# Designing a minibinder for a VCBS repeat-containing protein

A phenylalanine in a loop is the landmark of this site, which otherwise consists largely of β-strands. The target is a VCBS repeat-containing protein from Rotaria magnacalcarata, possibly just one domain of it, and the binder is a 68-residue minibinder. All structures and binding effects here are computed, and none are measured.

Target sequence: MGIFLGYGNGNFTAQTTFATGSSPYSLAVGDFNSDNRLDVVVVNFANANIGIFLSQGNGTFSAQRTFATGSSPYSIAVGDLNNDNRLDVVVANAGSATVSILLGYGNGSFTTQMAFASGLYPTSVVVGDFNNDTQADIADGNSSGASVTVFLQTC

Starting binder: SFERIEYKPTVERLSDDTAKVIARNVDDPSLKMEGIKEDFDDSPLQLLSATPDGITFKNSGNTLTLPL

Here is the predicted structure of the unmutated complex.
């Protein structure tokens, strides 16, 4: 897995190359520390964590911070899962047959994961409002189980 | 908290070039999502996206959105 951190001052060419060049591992882009600069979160498949790189506004990124997930994380999605206007992440963990929810504190850090059982070998995950109740929901594709798991938020 | 629902999609061939895709709730098979698509093959389905319009699946050359 190679990650090439680009300029970070709005240079989308570097960010596009980074996303394309790391296709075996998933990543997400967003403003995770509320500084109006795009940051990068990557999935670290072999290490069972995610890593966040915060843009520093001078064309550089911070050192990676890591946050634990289930085993063999494969895919990541971004959303606001608790309506606090802070970006959160959901991770499909193929090895543990779970999804992880990590809630953002808005400062580039996340809560300890909440793990939810899914099907066999989840490799894709999406976040959206699937039942029009204004609460974010989660769906994941379980490639070995040939199934989809939907998590509808009820609170 | 989250309500967890598992769906298993299957493909039912209606004709040589038309298929029905049915994703049934594992715990209550009477609850389902379904759609009909021309030129849809029997290869394994993969999740492509989910939006308020539904869950989009793909296989070897086709996509189909099943409304939730």
């Amino acid at each position: 897995m190679g990650i090439f951190l680009g300029y970070g001052n709005g240079n989308f060419t570097a960010q596009t190359t980074f996303a394309t060049g790391s296709s075996p591992y998933s990543l997400a882009v967003g403003d995770f520390n509320s500084d109006n600069r795009l940051d990068v979160v990557v999935v670290n498949f072999a290490n069972a964590n995610i890593g966040i790189f915060l843009s520093q506004g001078n064309g550089t990124f911070s050192a990676q911070r890591t946050f634990a997930t289930g085993s063999s994380p494969y895919s990541i999605a971004v959303g606001d899962l608790n309506n606090d206007n802070r970006l959160d992440v959901v991770v499909a963990n193929a090895g543990s047959a779970t999804v992880s929810i990590l809630l953002g504190y808005g400062n580039g850090s996340f809560t300890t994961q909440m793990a939810f059982a899914s099907g066999l070998y989840p490799t894709s995950v999406v976040v959206g409002d699937f039942n029009n109740d204004t609460q974010a929901d989660i769906a994941d594709g379980n490639s070995s189980g040939a199934s989809v798991t939907v998590f509808l938020q009820t609170c | 908290s989250f309500e967890r629902i598992e769906y298993k999609p299957t493909v039912e061939r209606l004709s040589d070039d038309t298929a029905k895709v049915i994703a049934r709730n594992v715990d209550d098979p009477s609850l389902k999502m379904e759609g009909i698509k021309e030129d849809f093959d029997d290869s394994p389905l993969q999740l492509l996206s989910a939006t308020p319009d539904g869950i989009t699946f793909k296989n070897s050359g086709n996509t189909l959105t099943l409304p939730l």

The binder's first strand pairs with the target backbone at V148, V150 and L152, while binder F2 rests in a mostly hydrophobic patch. Replacements always refer to the binder.

## The paired strand and the outlying contacts

Trial 1 is P9->V + I36->T. Binder P9 only grazes target A146 and S147, and I36 has no lasting contact. The pair is likely an improvement, and both replacements are carried forward.

The pose shifts, and V9 makes a backbone hydrogen bond with target A146. Valine has the backbone NH that proline lacks, so it plausibly extends the strand pairing. T36 stays off the target, though its contribution cannot be separated out.

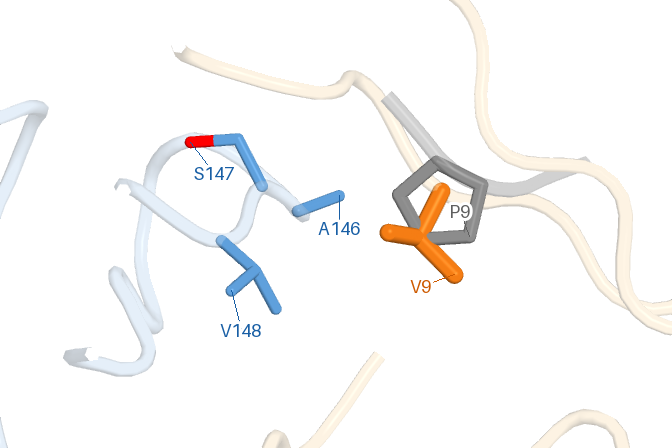
P9->V beside target A146, S147 and V148, with the old side chain gray, the new one orange and target residues blue. Only one of the repeated predictions is pictured each time, with dashes for its possible hydrogen bonds; a bond that most other predictions lack is treated as absent in the text.

Trial 2 is K58->E + N62->Q. Binder K58 is off the interface, and N62 brushes target V126 and V127. The pair presumably makes the binder superior to the best design so far, and both replacements stay.

Q62 lies against target A77 and V78 and hydrogen-bonds to the V78 backbone. Its extra methylene may give the amide useful reach, although the charge reversal at 58 could also matter without direct contact.

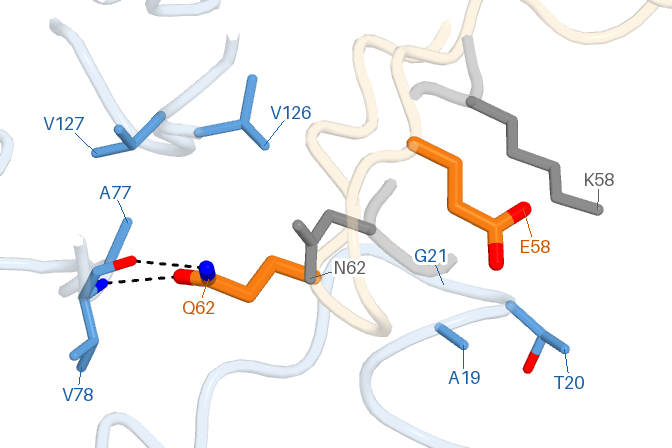
N62->Q + K58->E, with target A77, V78, V126 and V127.

## The hydrophobic patch and the F130 loop

Trial 3 is F2->L + Q46->L. Binder F2 nestles among target I101, F116, I138, F151, L152 and Q153, while Q46 touches target F130 and N131. The pair is worth a look because it is predicted to impair binding.

L2 no longer reaches target I101, I138 or L152, and L46 leaves the interface. Leucine probably fills the patch less well than an aromatic ring does.

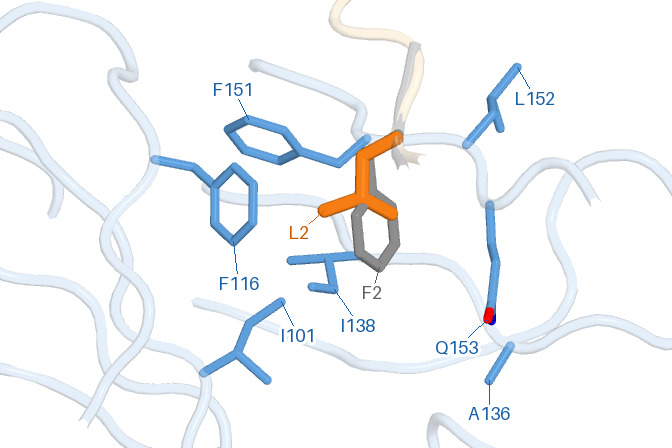
F2->L among target I101, F116, I138 and F151.

Trial 4 is R4->K + L47->F + Q62->N + T65->I. Binder R4 hydrogen-bonds to the backbone of target A117 and S118. L47 touches target F130, Q62 meets A77 and V78, and the T65 backbone bonds to S124. Given this set, the binder is predicted to bind worse.

K4 loses target S118, N62 falls back to V126, F47 disengages, and I65 only skims S124. Shorter reach at 4 and 62 may cost hydrogen bonds, but no replacement is isolated.

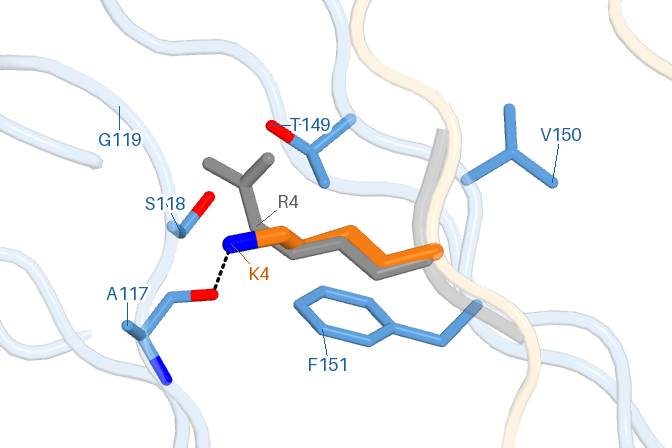
R4->K near target A117, S118, T149 and F151.

Trial 5 is P44->G + Q46->N + L47->F + T65->A. Binder P44 touches target L152, Q46 and L47 meet F130, and T65 bonds to S124. The set is likely a setback.

G44, N46 and F47 make no lasting contact, while A65 keeps the backbone bond. Trading rigid proline for flexible glycine may loosen the binder's loop.

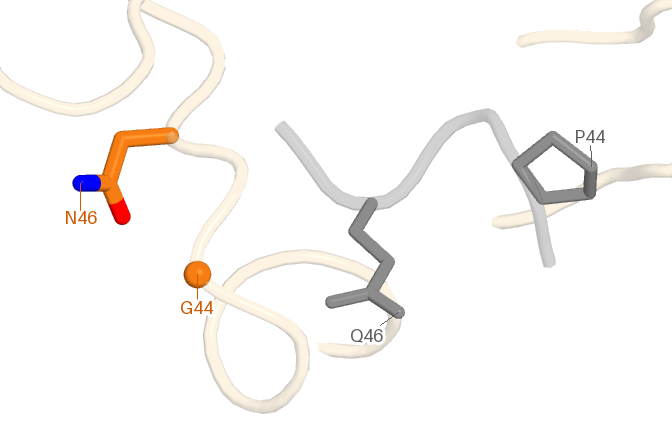
Q46->N + P44->G, with the old binder overlaid on the new pose.

## Around binder position 62

Trial 6 is G61->K + Q62->K. Binder G61 sits in a loop without target contact, and Q62 rests on target A77 and V78. The pair presumably leaves the binder far inferior to the best design so far.

Neither lysine engages the target, and binder T65 loses its bond to target S124. Losing the amide, losing glycine's flexibility and placing like charges side by side could each contribute.

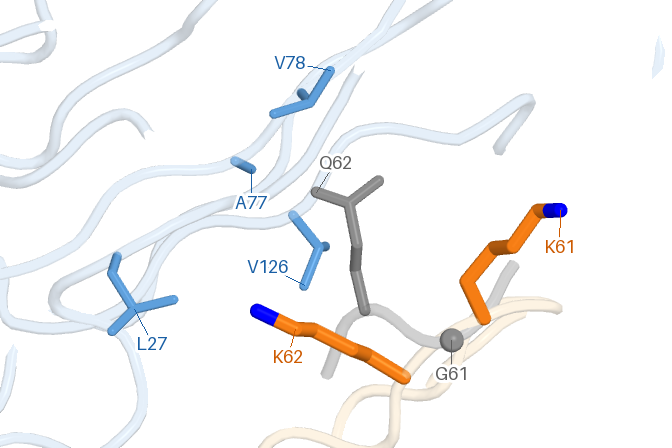
Q62->K + G61->K, with target L27, A77, V78 and V126.

Trial 7 is K8->F + Q62->L. Binder K8 bonds to the backbone of target G145 and touches A146, while Q62 bonds to the V78 backbone. This pair deserves attention because modelled binding falls sharply.

F8 makes only glancing contact, and L62 settles on target V126. Neither side chain can hydrogen-bond to the backbone, which may explain the loss.

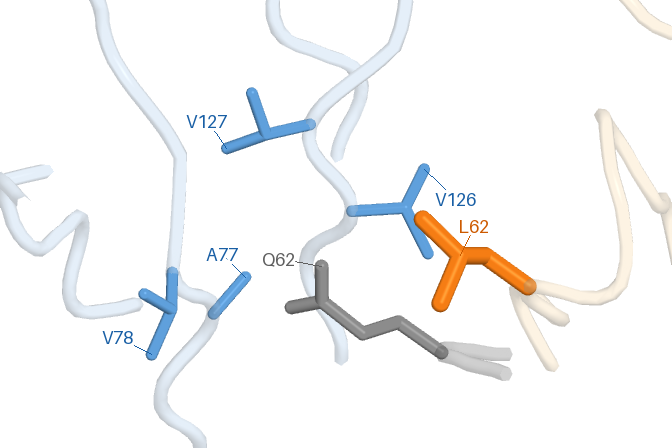
Q62->L, with target A77, V78, V126 and V127.

## The binder's body and the F130 loop

Trial 8 is A23->L + F40->W + Q46->K + T51->S. Of the old residues, only Q46 touches the target, at F130 and N131. With these replacements the binder is predicted to bind better, and all four are carried forward.

None of the new side chains holds a target contact. Binder P44 and L45 take over from L47 and F57 on target F130, and V9 gains packing against A146. In this design Q62 lies on target V126 and bonds to the V127 backbone. The contacts do not clearly explain the gain, which might come from changes within the binder's fold.

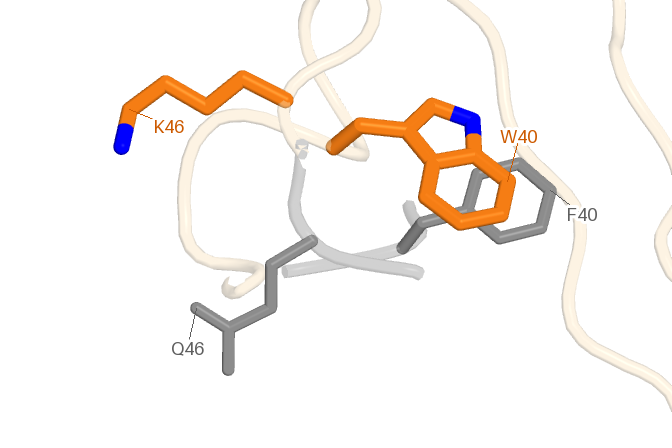
Q46->K + F40->W, with the old binder overlaid on the new pose.

## Side chains of the first and sixth strands

Trial 9 is E6->W + L64->F. Binder E6 hydrogen-bonds to target S147, and L64 sits among target S124, V126, A139, D140 and V148. The pair is likely a major setback.

W6 gives up the bond and leans on target T149, while binder R4 loses target S118. F64 keeps leucine's neighbors and adds G141. The lost polar contacts, or crowding by the rings, may be responsible.

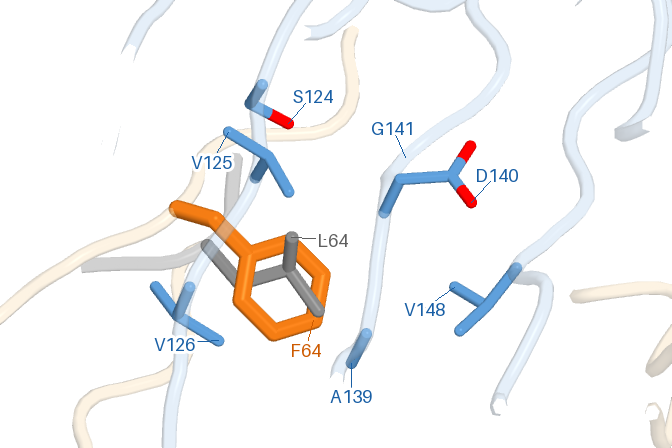
L64->F among target S124, V126, A139, G141 and V148.

Trial 10 is R4->V + K8->F + Q62->H + L66->M. Binder R4, K8 and Q62 all bond to the target backbone, and L66 covers target G141, N142, A146 and S147. In predicted binding, the set leaves the binder much weaker than the best design so far.

Those side-chain hydrogen bonds all vanish, which is a plausible cause. M66 also trades target N142 and A146 for V148.

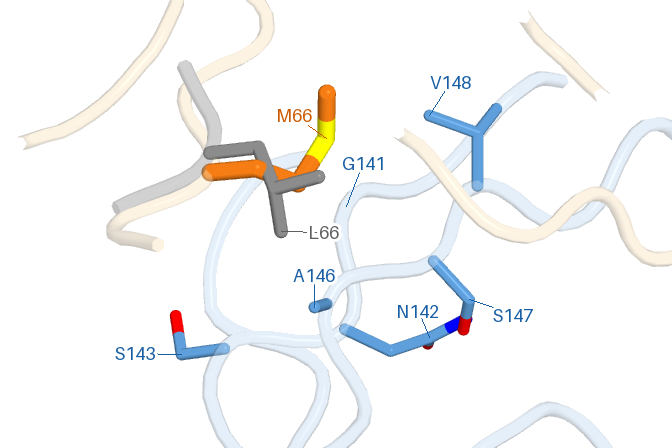
L66->M beside target G141, N142, A146, S147 and V148.

Trial 11 is F2->L + E6->Q + Q62->R + L66->M. Binder F2 fills the hydrophobic patch, E6 bonds to target S147, Q62 bonds to V127, and L66 touches the region around N142. The set is instructive because it is expected to impair binding severely.

Q6 keeps its bond, but L2 and M66 shed much the same contacts as before, and R62 swings to target Y25 and I76. Poorer packing together with that detour is a reasonable guess at the cause.

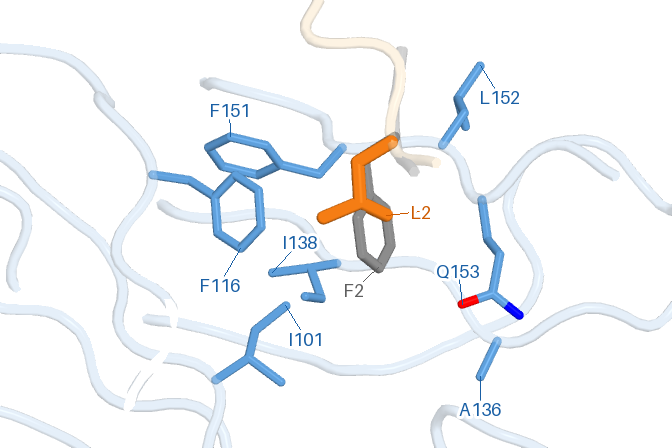
F2->L, with target I101, F116, I138, F151 and Q153.

## Along the paired strand

Trial 12 is E6->L + V9->N. Binder E6 bonds to target S147, while V9 pairs with A146 and touches S147 and V148. Given this pair, the binder is expected to bind far worse.

L6 loses the hydrogen bond, whereas N9 adds bonds to the target backbone. These may not repay the cost of stripping water from an amide, and asparagine suits a strand less well than valine does.

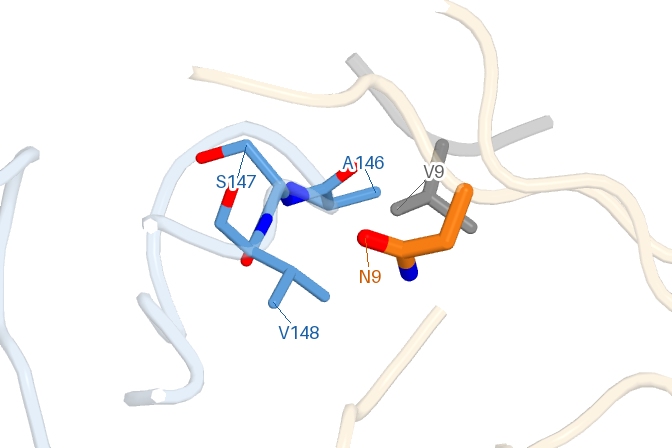
V9->N beside target A146, S147 and V148.

Trial 13 is E3->R + V9->I. Binder E3 meets target L152 through its backbone alone, and V9 lies against A146, S147 and V148. The pair is likely a step back.

Both backbone bonds survive, though I9 loses packing against target A146. So small a change explains little, and either the added bulk or the reversed charge could be at fault.

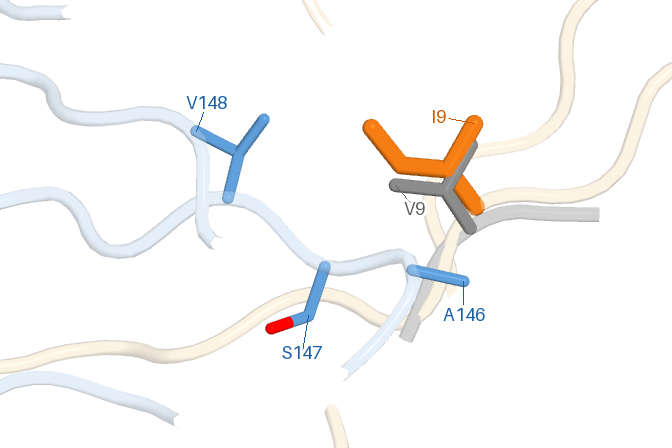
V9->I beside target A146, S147 and V148.

Trial 14 is E3->Q + P44->N. Binder E3 pairs with target L152, and P44 rests on F130. The result is presumably inferior to the best design so far.

Q3 keeps the pairing. N44 stays on target F130 and adds hydrogen bonds to N132 and the D129 backbone. The contacts do not account for the decline, but losing proline's rigidity or glutamate's charge might.

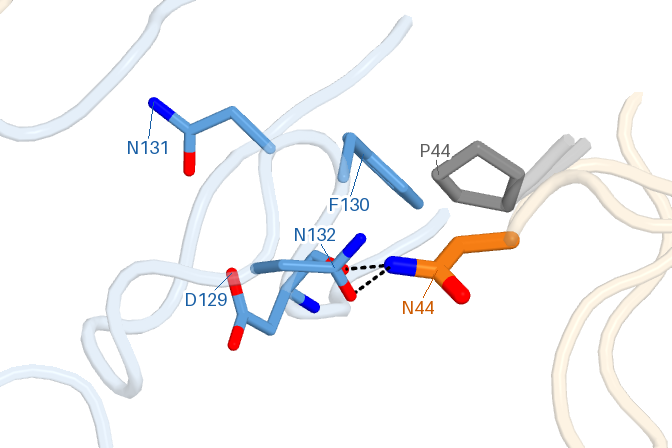
P44->N beside target D129, F130, N131 and N132.

Trial 15 is E3->L + I5->A + E6->M + L68->R. Binder E3 and I5 pair with target L152 and V150, E6 bonds to S147, and L68 touches A146. The set merits a look because predicted binding drops steeply.

The pairing persists and L3 reaches target T154, but M6 loses the hydrogen bond and R68 leaves the surface. Alanine may also support the strand less well than β-branched isoleucine.

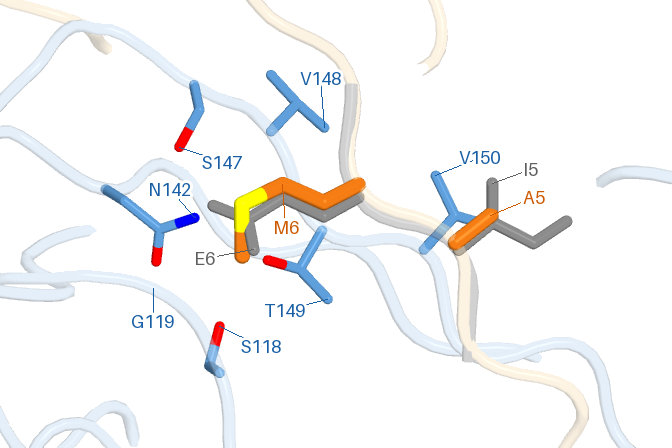
E6->M + I5->A, with target S147, V148, T149 and V150.

Trial 16 is I5->A + Y7->K + L64->F + L68->F. Binder I5 and Y7 pair with target V150 and V148, L64 sits by V126 and A139, and L68 touches A146. With this set, binding is predicted to be much worse.

Most contacts remain, although F64 trades target S124 for G141 and binder Q62 slips off target V126. That hardly explains so large a drop, so a less stable strand or aromatic crowding may be involved.

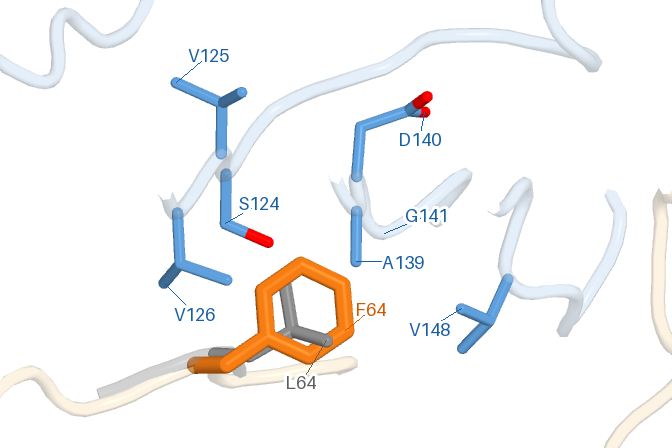
L64->F, with target S124, V126, A139, D140 and G141.

## What this target wants from a binder

The overall best is the design from trial 8, predicted to bind far better than the start, with a confidently modelled interface. It carries P9->V + A23->L + I36->T + F40->W + Q46->K + T51->S + K58->E + N62->Q.

Final binder: SFERIEYKVTVERLSDDTAKVILRNVDDPSLKMEGTKEDWDDSPLKLLSASPDGITFENSGQTLTLPL

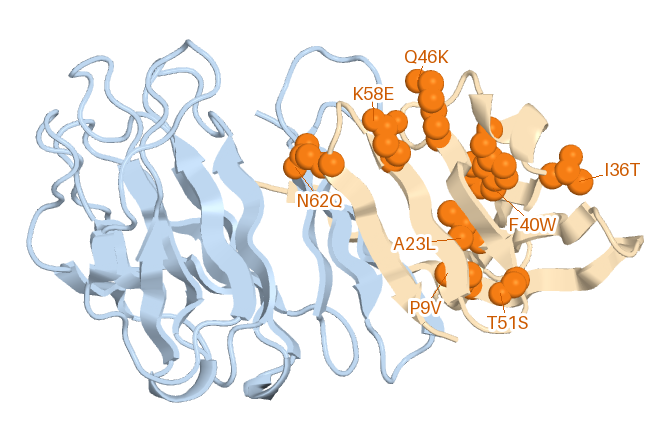
The final complex, with the target pale blue, the binder pale orange and side chains that differ from the start as orange spheres.

Every trial combines replacements, so preferences at single positions are inferences. The predictions favor a first strand paired along the target from A146 to T154, with β-branched I5 and compact V9. On that strand they favor aromatic F2 in the hydrophobic patch, Y7 against target V150, and hydrogen-bonding side chains at R4, E6 and K8.

Elsewhere on the binder, they favor a glutamine at 62 that reaches the target backbone, leucines at 64, 66 and 68 for packing, and P44 and L45 against target F130. They disfavor designs that shrink F2, put hydrophobic residues at 4, 6 or 8, enlarge L64, or replace E3, P44 or Q62. Extra contacts alone do not guarantee better predicted binding.